# Substitutions in a minibinder against a Nocardia PucR family transcriptional regulator

The target was a PucR family transcriptional regulator from Nocardia.

Target sequence: MIAENMPDTFAATITFAACDQLPTAVTHADELLEIVLRLGLRPGLYRFQDLALEYQLTRPGPARDRLAAEIAQLNSRSKLRETLRSYIASNGSRGCTARSLKVHPNTVDYRLSQITRLTGSNPVHPEGMWRLRSALLVHTFLETRPVAGADSVGYHDSTGRG

Starting binder sequence: DEDLEVLPIPDVIEEDEDDEAAVIRIAPKISKEDAEEFVKLLNSALPPYEIDAELDDDGNLIVILKKKN

All structures and binding changes described here were computed by a predictive model, not measured.

## Round 1: V23L

V23L was predicted to weaken binding relative to the starting design and was not kept. Val23, in the binder's first strand, had formed a backbone hydrogen bond with target Thr15 and rested against the target's helical Ala25 and Val26. With leucine, the binder could not be placed reliably. The site may suit valine because it is shorter and its β-branching favors a strand.

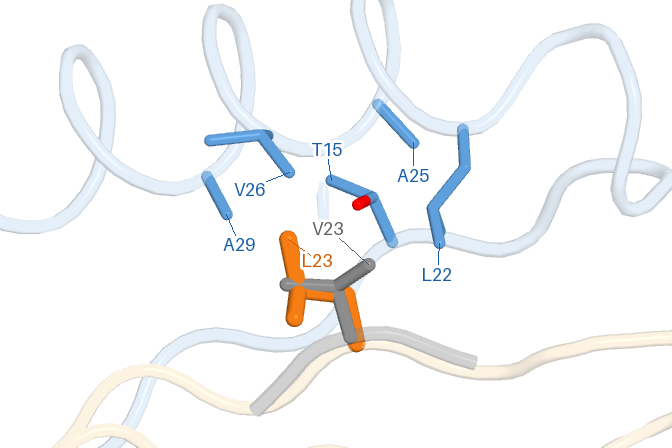
V23L with target Thr15, Leu22, Ala25, Val26 and Ala29, showing the old side chain in gray, the new one in orange and target residues in blue. These views use one predicted model apiece and draw its polar contacts as dashes; only those that persist from model to model count as bonds in the text.

## Round 2: V23K+I62W

The computed change for V23K+I62W was a large decrease in binding, and both substitutions were dropped. Binder Val23 and third-strand Ile62 had both leaned on target Val26, and the variant had no dependable bound structure. A charged lysine or a bulky tryptophan could each have disrupted this nonpolar patch, but their effects could not be separated.

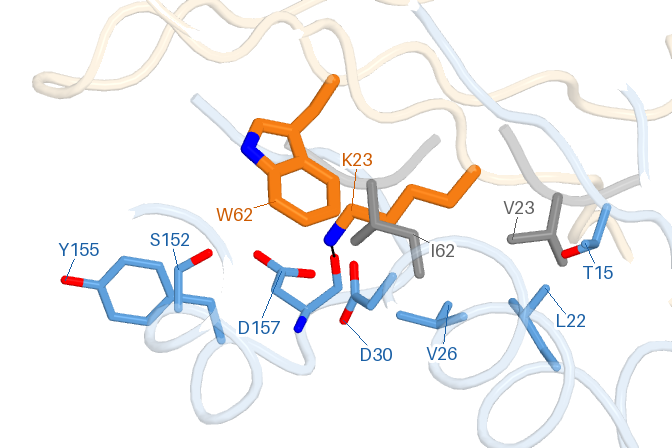
V23K+I62W with target residues including Thr15, Leu22, Val26 and Asp30.

## Round 3: I24R

Given I24R, the model expected greatly diminished binding, so the starting design stood. Ile24, in the binder's first strand, had lain against target Ile14, whereas the placement of the arginine variant was uncertain. A long, charged side chain was probably a poor partner for this hydrophobic face of the target strand.

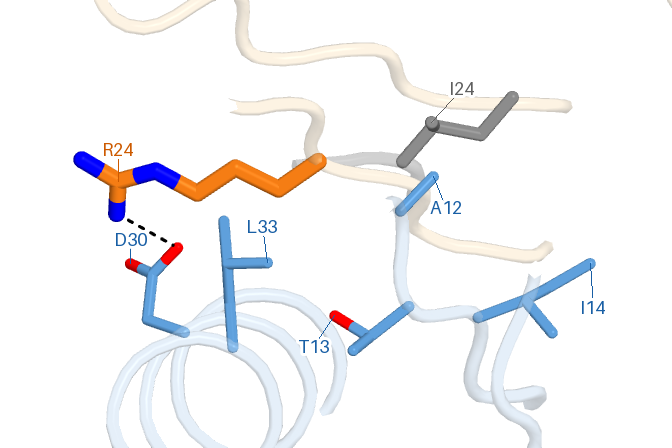
I24R with target Ala12, Thr13, Ile14, Asp30 and Leu33.

## Round 4: I30P

For the I30P variant, predicted binding strength grew, making it the best design so far. Both isoleucine and proline at this binder loop position touched target Phe10. The binder shifted, however, bringing its Asp34 and Glu37 against target Pro7 and letting its Asp34 hydrogen-bond to target Thr9. Proline may have stiffened the loop while still offering a nonpolar surface to the aromatic ring.

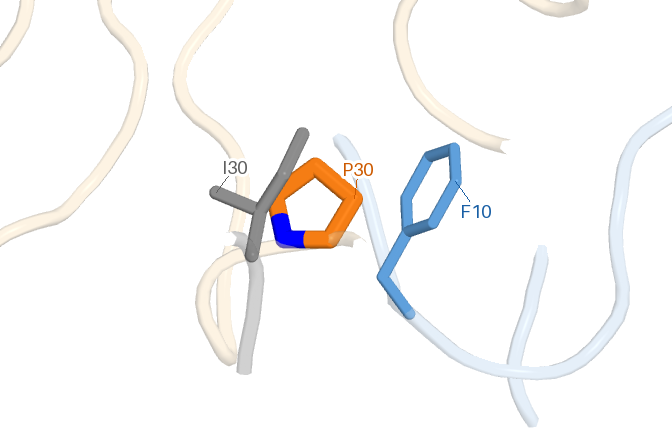
I30P with target Phe10.

## Round 5: D1S

D1S produced essentially unaltered binding in the prediction and was not carried forward. Neither aspartate nor serine at the binder's N-terminus made lasting contact with the target, which probably explains why removing the charge mattered little.

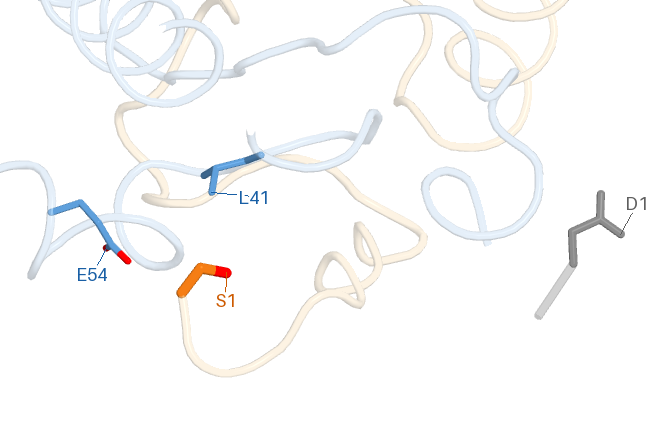
D1S with target Leu41 and Glu54, the old binder overlaid on the new pose.

## Round 6: D19A

The D19A variant was expected to surpass the best design so far in binding, and the substitution was retained alongside I30P. Asp19, in the loop before the binder's first strand, had only grazed target Ala17 and Ala18, whereas alanine sat against target Phe16. As the binder moved, its Asp16 also reached Phe16 and its Ile62 met target Leu22, while the contacts gained in round 4 disappeared. A methyl group plausibly suited the aromatic ring better than a carboxylate did.

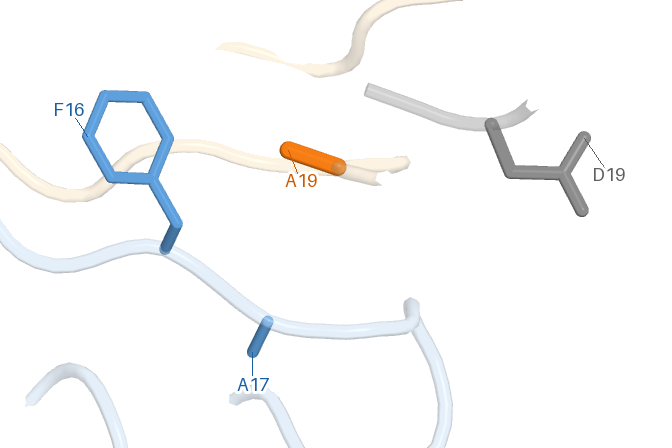
D19A with target Phe16 and Ala17, the old binder overlaid on the new pose.

## Round 7: A22Q

A22Q was predicted to weaken binding sharply and was discarded. Ala22, in the binder's first strand, had nestled against target Ile14 and Phe16. Glutamine touched the same residues, but the binder was displaced, separating its Ile9 from target Leu45 and its Ile62 from target Leu22. The larger, polar side chain may have acted as a wedge in a close hydrophobic fit.

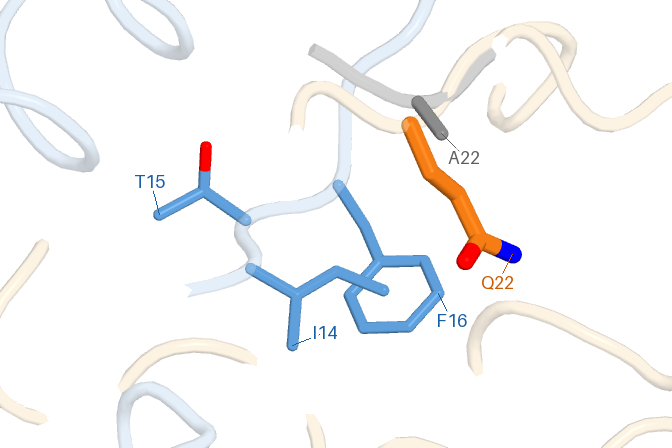
A22Q with target Ile14, Thr15 and Phe16.

## Round 8: L4I

For L4I, the computed change in binding was a decrease, and leucine stayed. Either side chain at this position in the binder's first helix lay against target Phe10, so the contacts did not explain the result. Isoleucine's lower helix propensity was one possible cause.

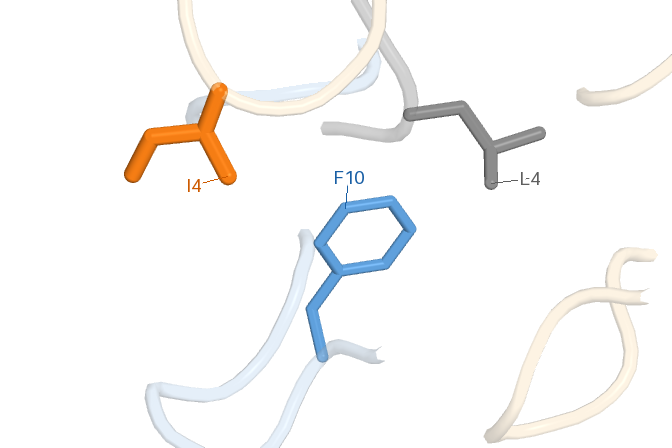
L4I with target Phe10, the old binder overlaid on the new pose.

## Round 9: A21M+I26D

With A21M+I26D, the model anticipated much poorer binding, and neither substitution was kept. In the binder's first strand, Ala21 had shared a backbone hydrogen bond with target Ala17, and Ile26 had contacted target Phe10. No reliable complex emerged for the variant. Aspartate is a poor strand former and an unlikely partner for a phenyl ring, although the larger methionine may also have contributed.

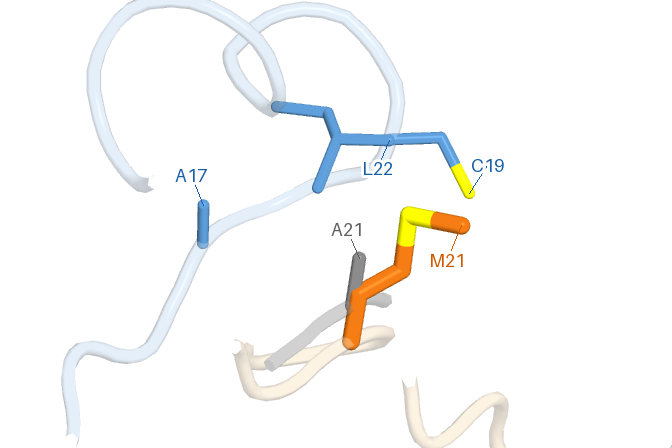
A21M with target Ala17, Cys19 and Leu22.

## Round 10: E20D

Predicted binding strength fell for the E20D variant, so glutamate was retained. At the start of the binder's first strand, both residues hydrogen-bonded to the backbones of target Ala17 and Cys19 and touched target Ala18. With aspartate, the binder shifted and gained packing against target Ala12, Ala17 and Cys19, but its Asp16 left target Phe16 and its Ile62 left target Leu22. The shorter side chain may have preserved its hydrogen bond at the cost of the wider fit.

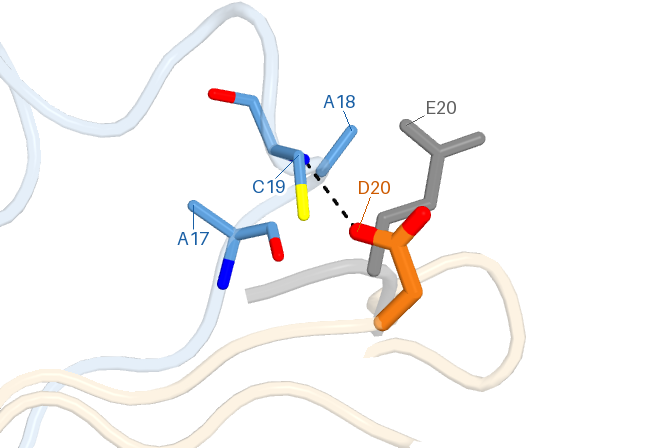
E20D with target Ala17, Ala18 and Cys19.

## Round 11: A21R

A21R produced weaker modelled binding and was set aside. Arginine kept the binder strand's backbone hydrogen bond to target Ala17 and added contact with target Leu22, but the binder moved and its Asp16 parted from target Phe16. A preference for a small residue here would also fit round 9, although methionine was never tested alone.

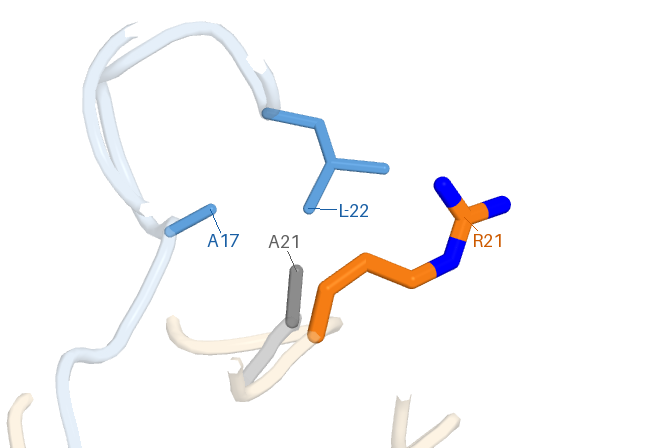
A21R with target Ala17 and Leu22.

## Round 12: P30G

The P30G variant was expected to fall short of the best design so far in binding, and proline remained. By this stage binder Pro30 only brushed target Phe10, and glycine made no persistent contact. Binder Leu7, Ile64 and Lys66 gained contacts, while binder Ile13 lost target Phe16 and binder Ile62 lost target Leu22. Proline's advantage over both isoleucine and glycine suggested that loop restraint mattered more than direct packing.

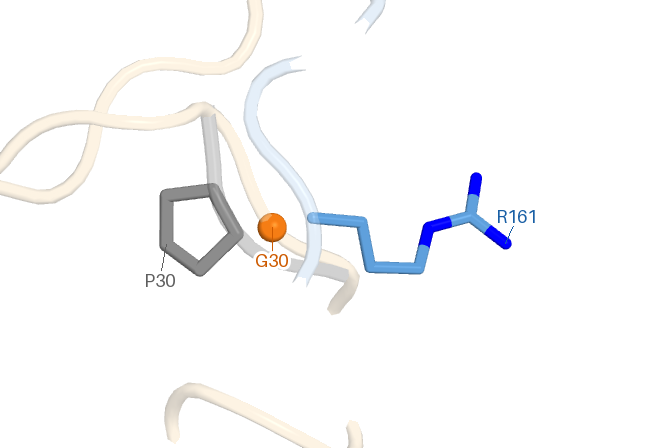
P30G with target Arg161, the old binder overlaid on the new pose.

## Round 13: R25T

R25T was predicted to weaken binding and was not adopted. Arg25, in the binder's first strand, had paired with the backbone of target Thr13, lain along the target helix at Ala29, Asp30 and Leu33, and formed a salt bridge with Asp30. Threonine preserved the pairing and packing and added hydrogen bonds to target Thr13 and the Ala29 backbone. These apparently did not make up for losing the salt bridge, along with the contact between binder Asp16 and target Phe16.

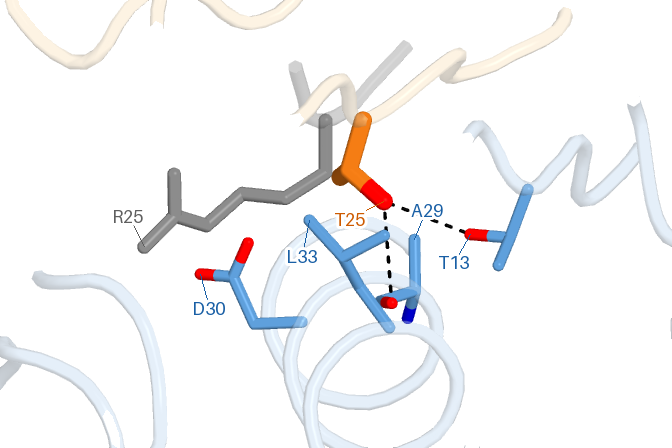
R25T with target Thr13, Ala29, Asp30 and Leu33.

## Round 14: P8M+D16N

The computed change for P8M+D16N was an increase in binding, and both substitutions joined the best design so far. In the binder's first helix, Pro8 had rested on target Leu45, which methionine scarcely reached. In the following loop, Asn16 touched target Phe16 as aspartate had. The binder shifted, and its Ile64 replaced its Ile62 against target Leu22. Removing a helical proline or a charge beside the aromatic ring could have helped, but neither substitution was tested alone.

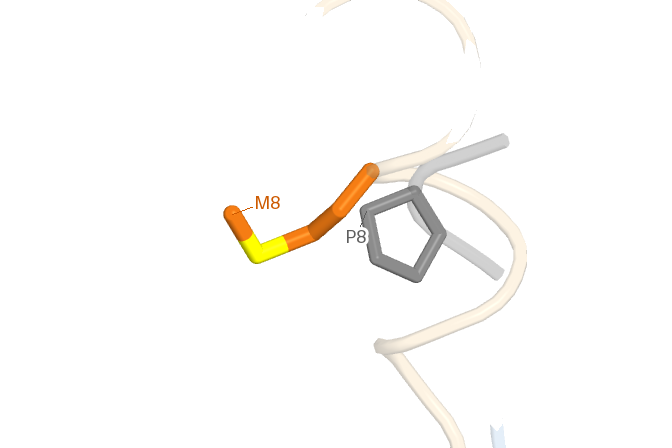
P8M with the old binder overlaid on the new pose and no target residue near enough to be drawn.

## Round 15: A19L

Given A19L, the model expected diminished binding, and alanine was kept. Both residues at this binder loop position met target Phe16, so the contacts offered no explanation. Alanine had now outperformed both aspartate and leucine, suggesting that small size counted for more than added hydrophobicity.

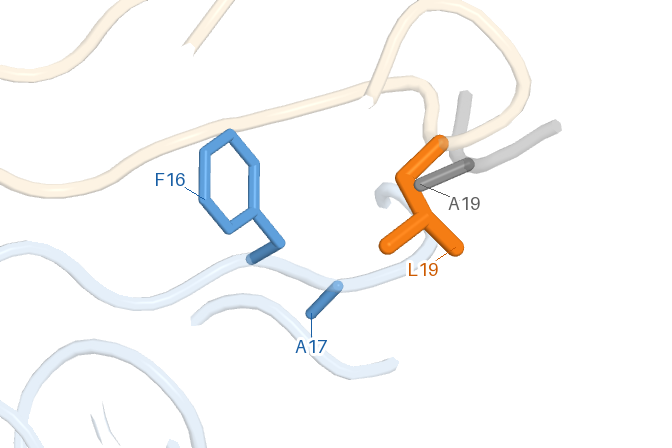
A19L with target Phe16 and Ala17.

## Round 16: N16I

For the N16I variant, predicted binding strength dropped steeply, and asparagine stayed. Isoleucine in this binder loop still touched target Phe16, but the binder moved. Although its Glu15 gained a hydrogen bond to target Gln49, its helical Ile9, Val12 and Ile13 lost contact with target Leu45, Arg47 and Phe16, respectively. Aspartate and asparagine readily adopt turn conformations that isoleucine disfavors, so the loop may no longer have held the helix in place.

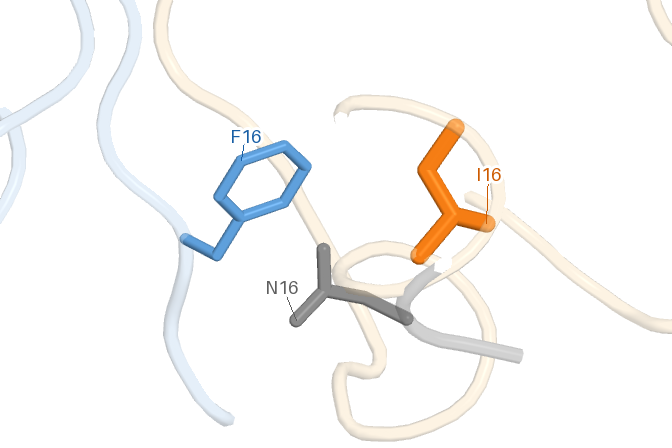
N16I with target Phe16, the old binder overlaid on the new pose.

## The final design and what the target favors

The best design overall carried P8M+D16N+D19A+I30P. It was predicted to bind far better than the starting design, and its interface was modelled with confidence.

Final binder sequence: DEDLEVLMIPDVIEENEDAEAAVIRIAPKPSKEDAEEFVKLLNSALPPYEIDAELDDDGNLIVILKKKN

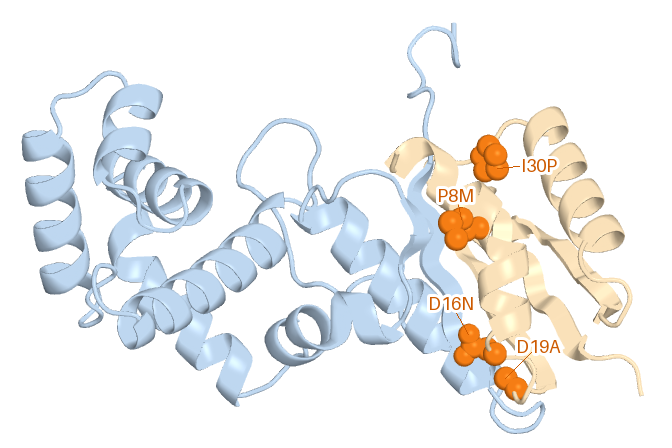
The whole final complex, with the target in pale blue, the binder in pale orange and the side chains that differ from the start as orange spheres.

The predictions favored a binder strand, residues 20 to 27, paired backbone to backbone with the target strand from Ala11 to Ala17. Along the binder strand, they preferred glutamate to aspartate at 20, small residues at 21 and 22, and a compact valine at 23. They also favored a hydrophobic residue at 24 against target Ile14, probably another at 26 against target Phe10, and arginine at 25 opposite target Asp30.

Around this strand, binder Ile9, Val12 and Ile13 covered the hydrophobic patch formed by target Ile14, Phe16 and Leu45, while binder Ile62 and Ile64 met target Val26 and Leu22. Elsewhere in the binder, the predictions favored leucine over isoleucine at 4, alanine at 19, a rigid proline at 30, and Met8 together with a turn-compatible Asn16. They argued against bulk or charge at binder positions 21 to 24, against giving up the salt bridge at 25, and against glycine at 30 or larger aliphatic residues at 16 and 19, even beside target Phe16.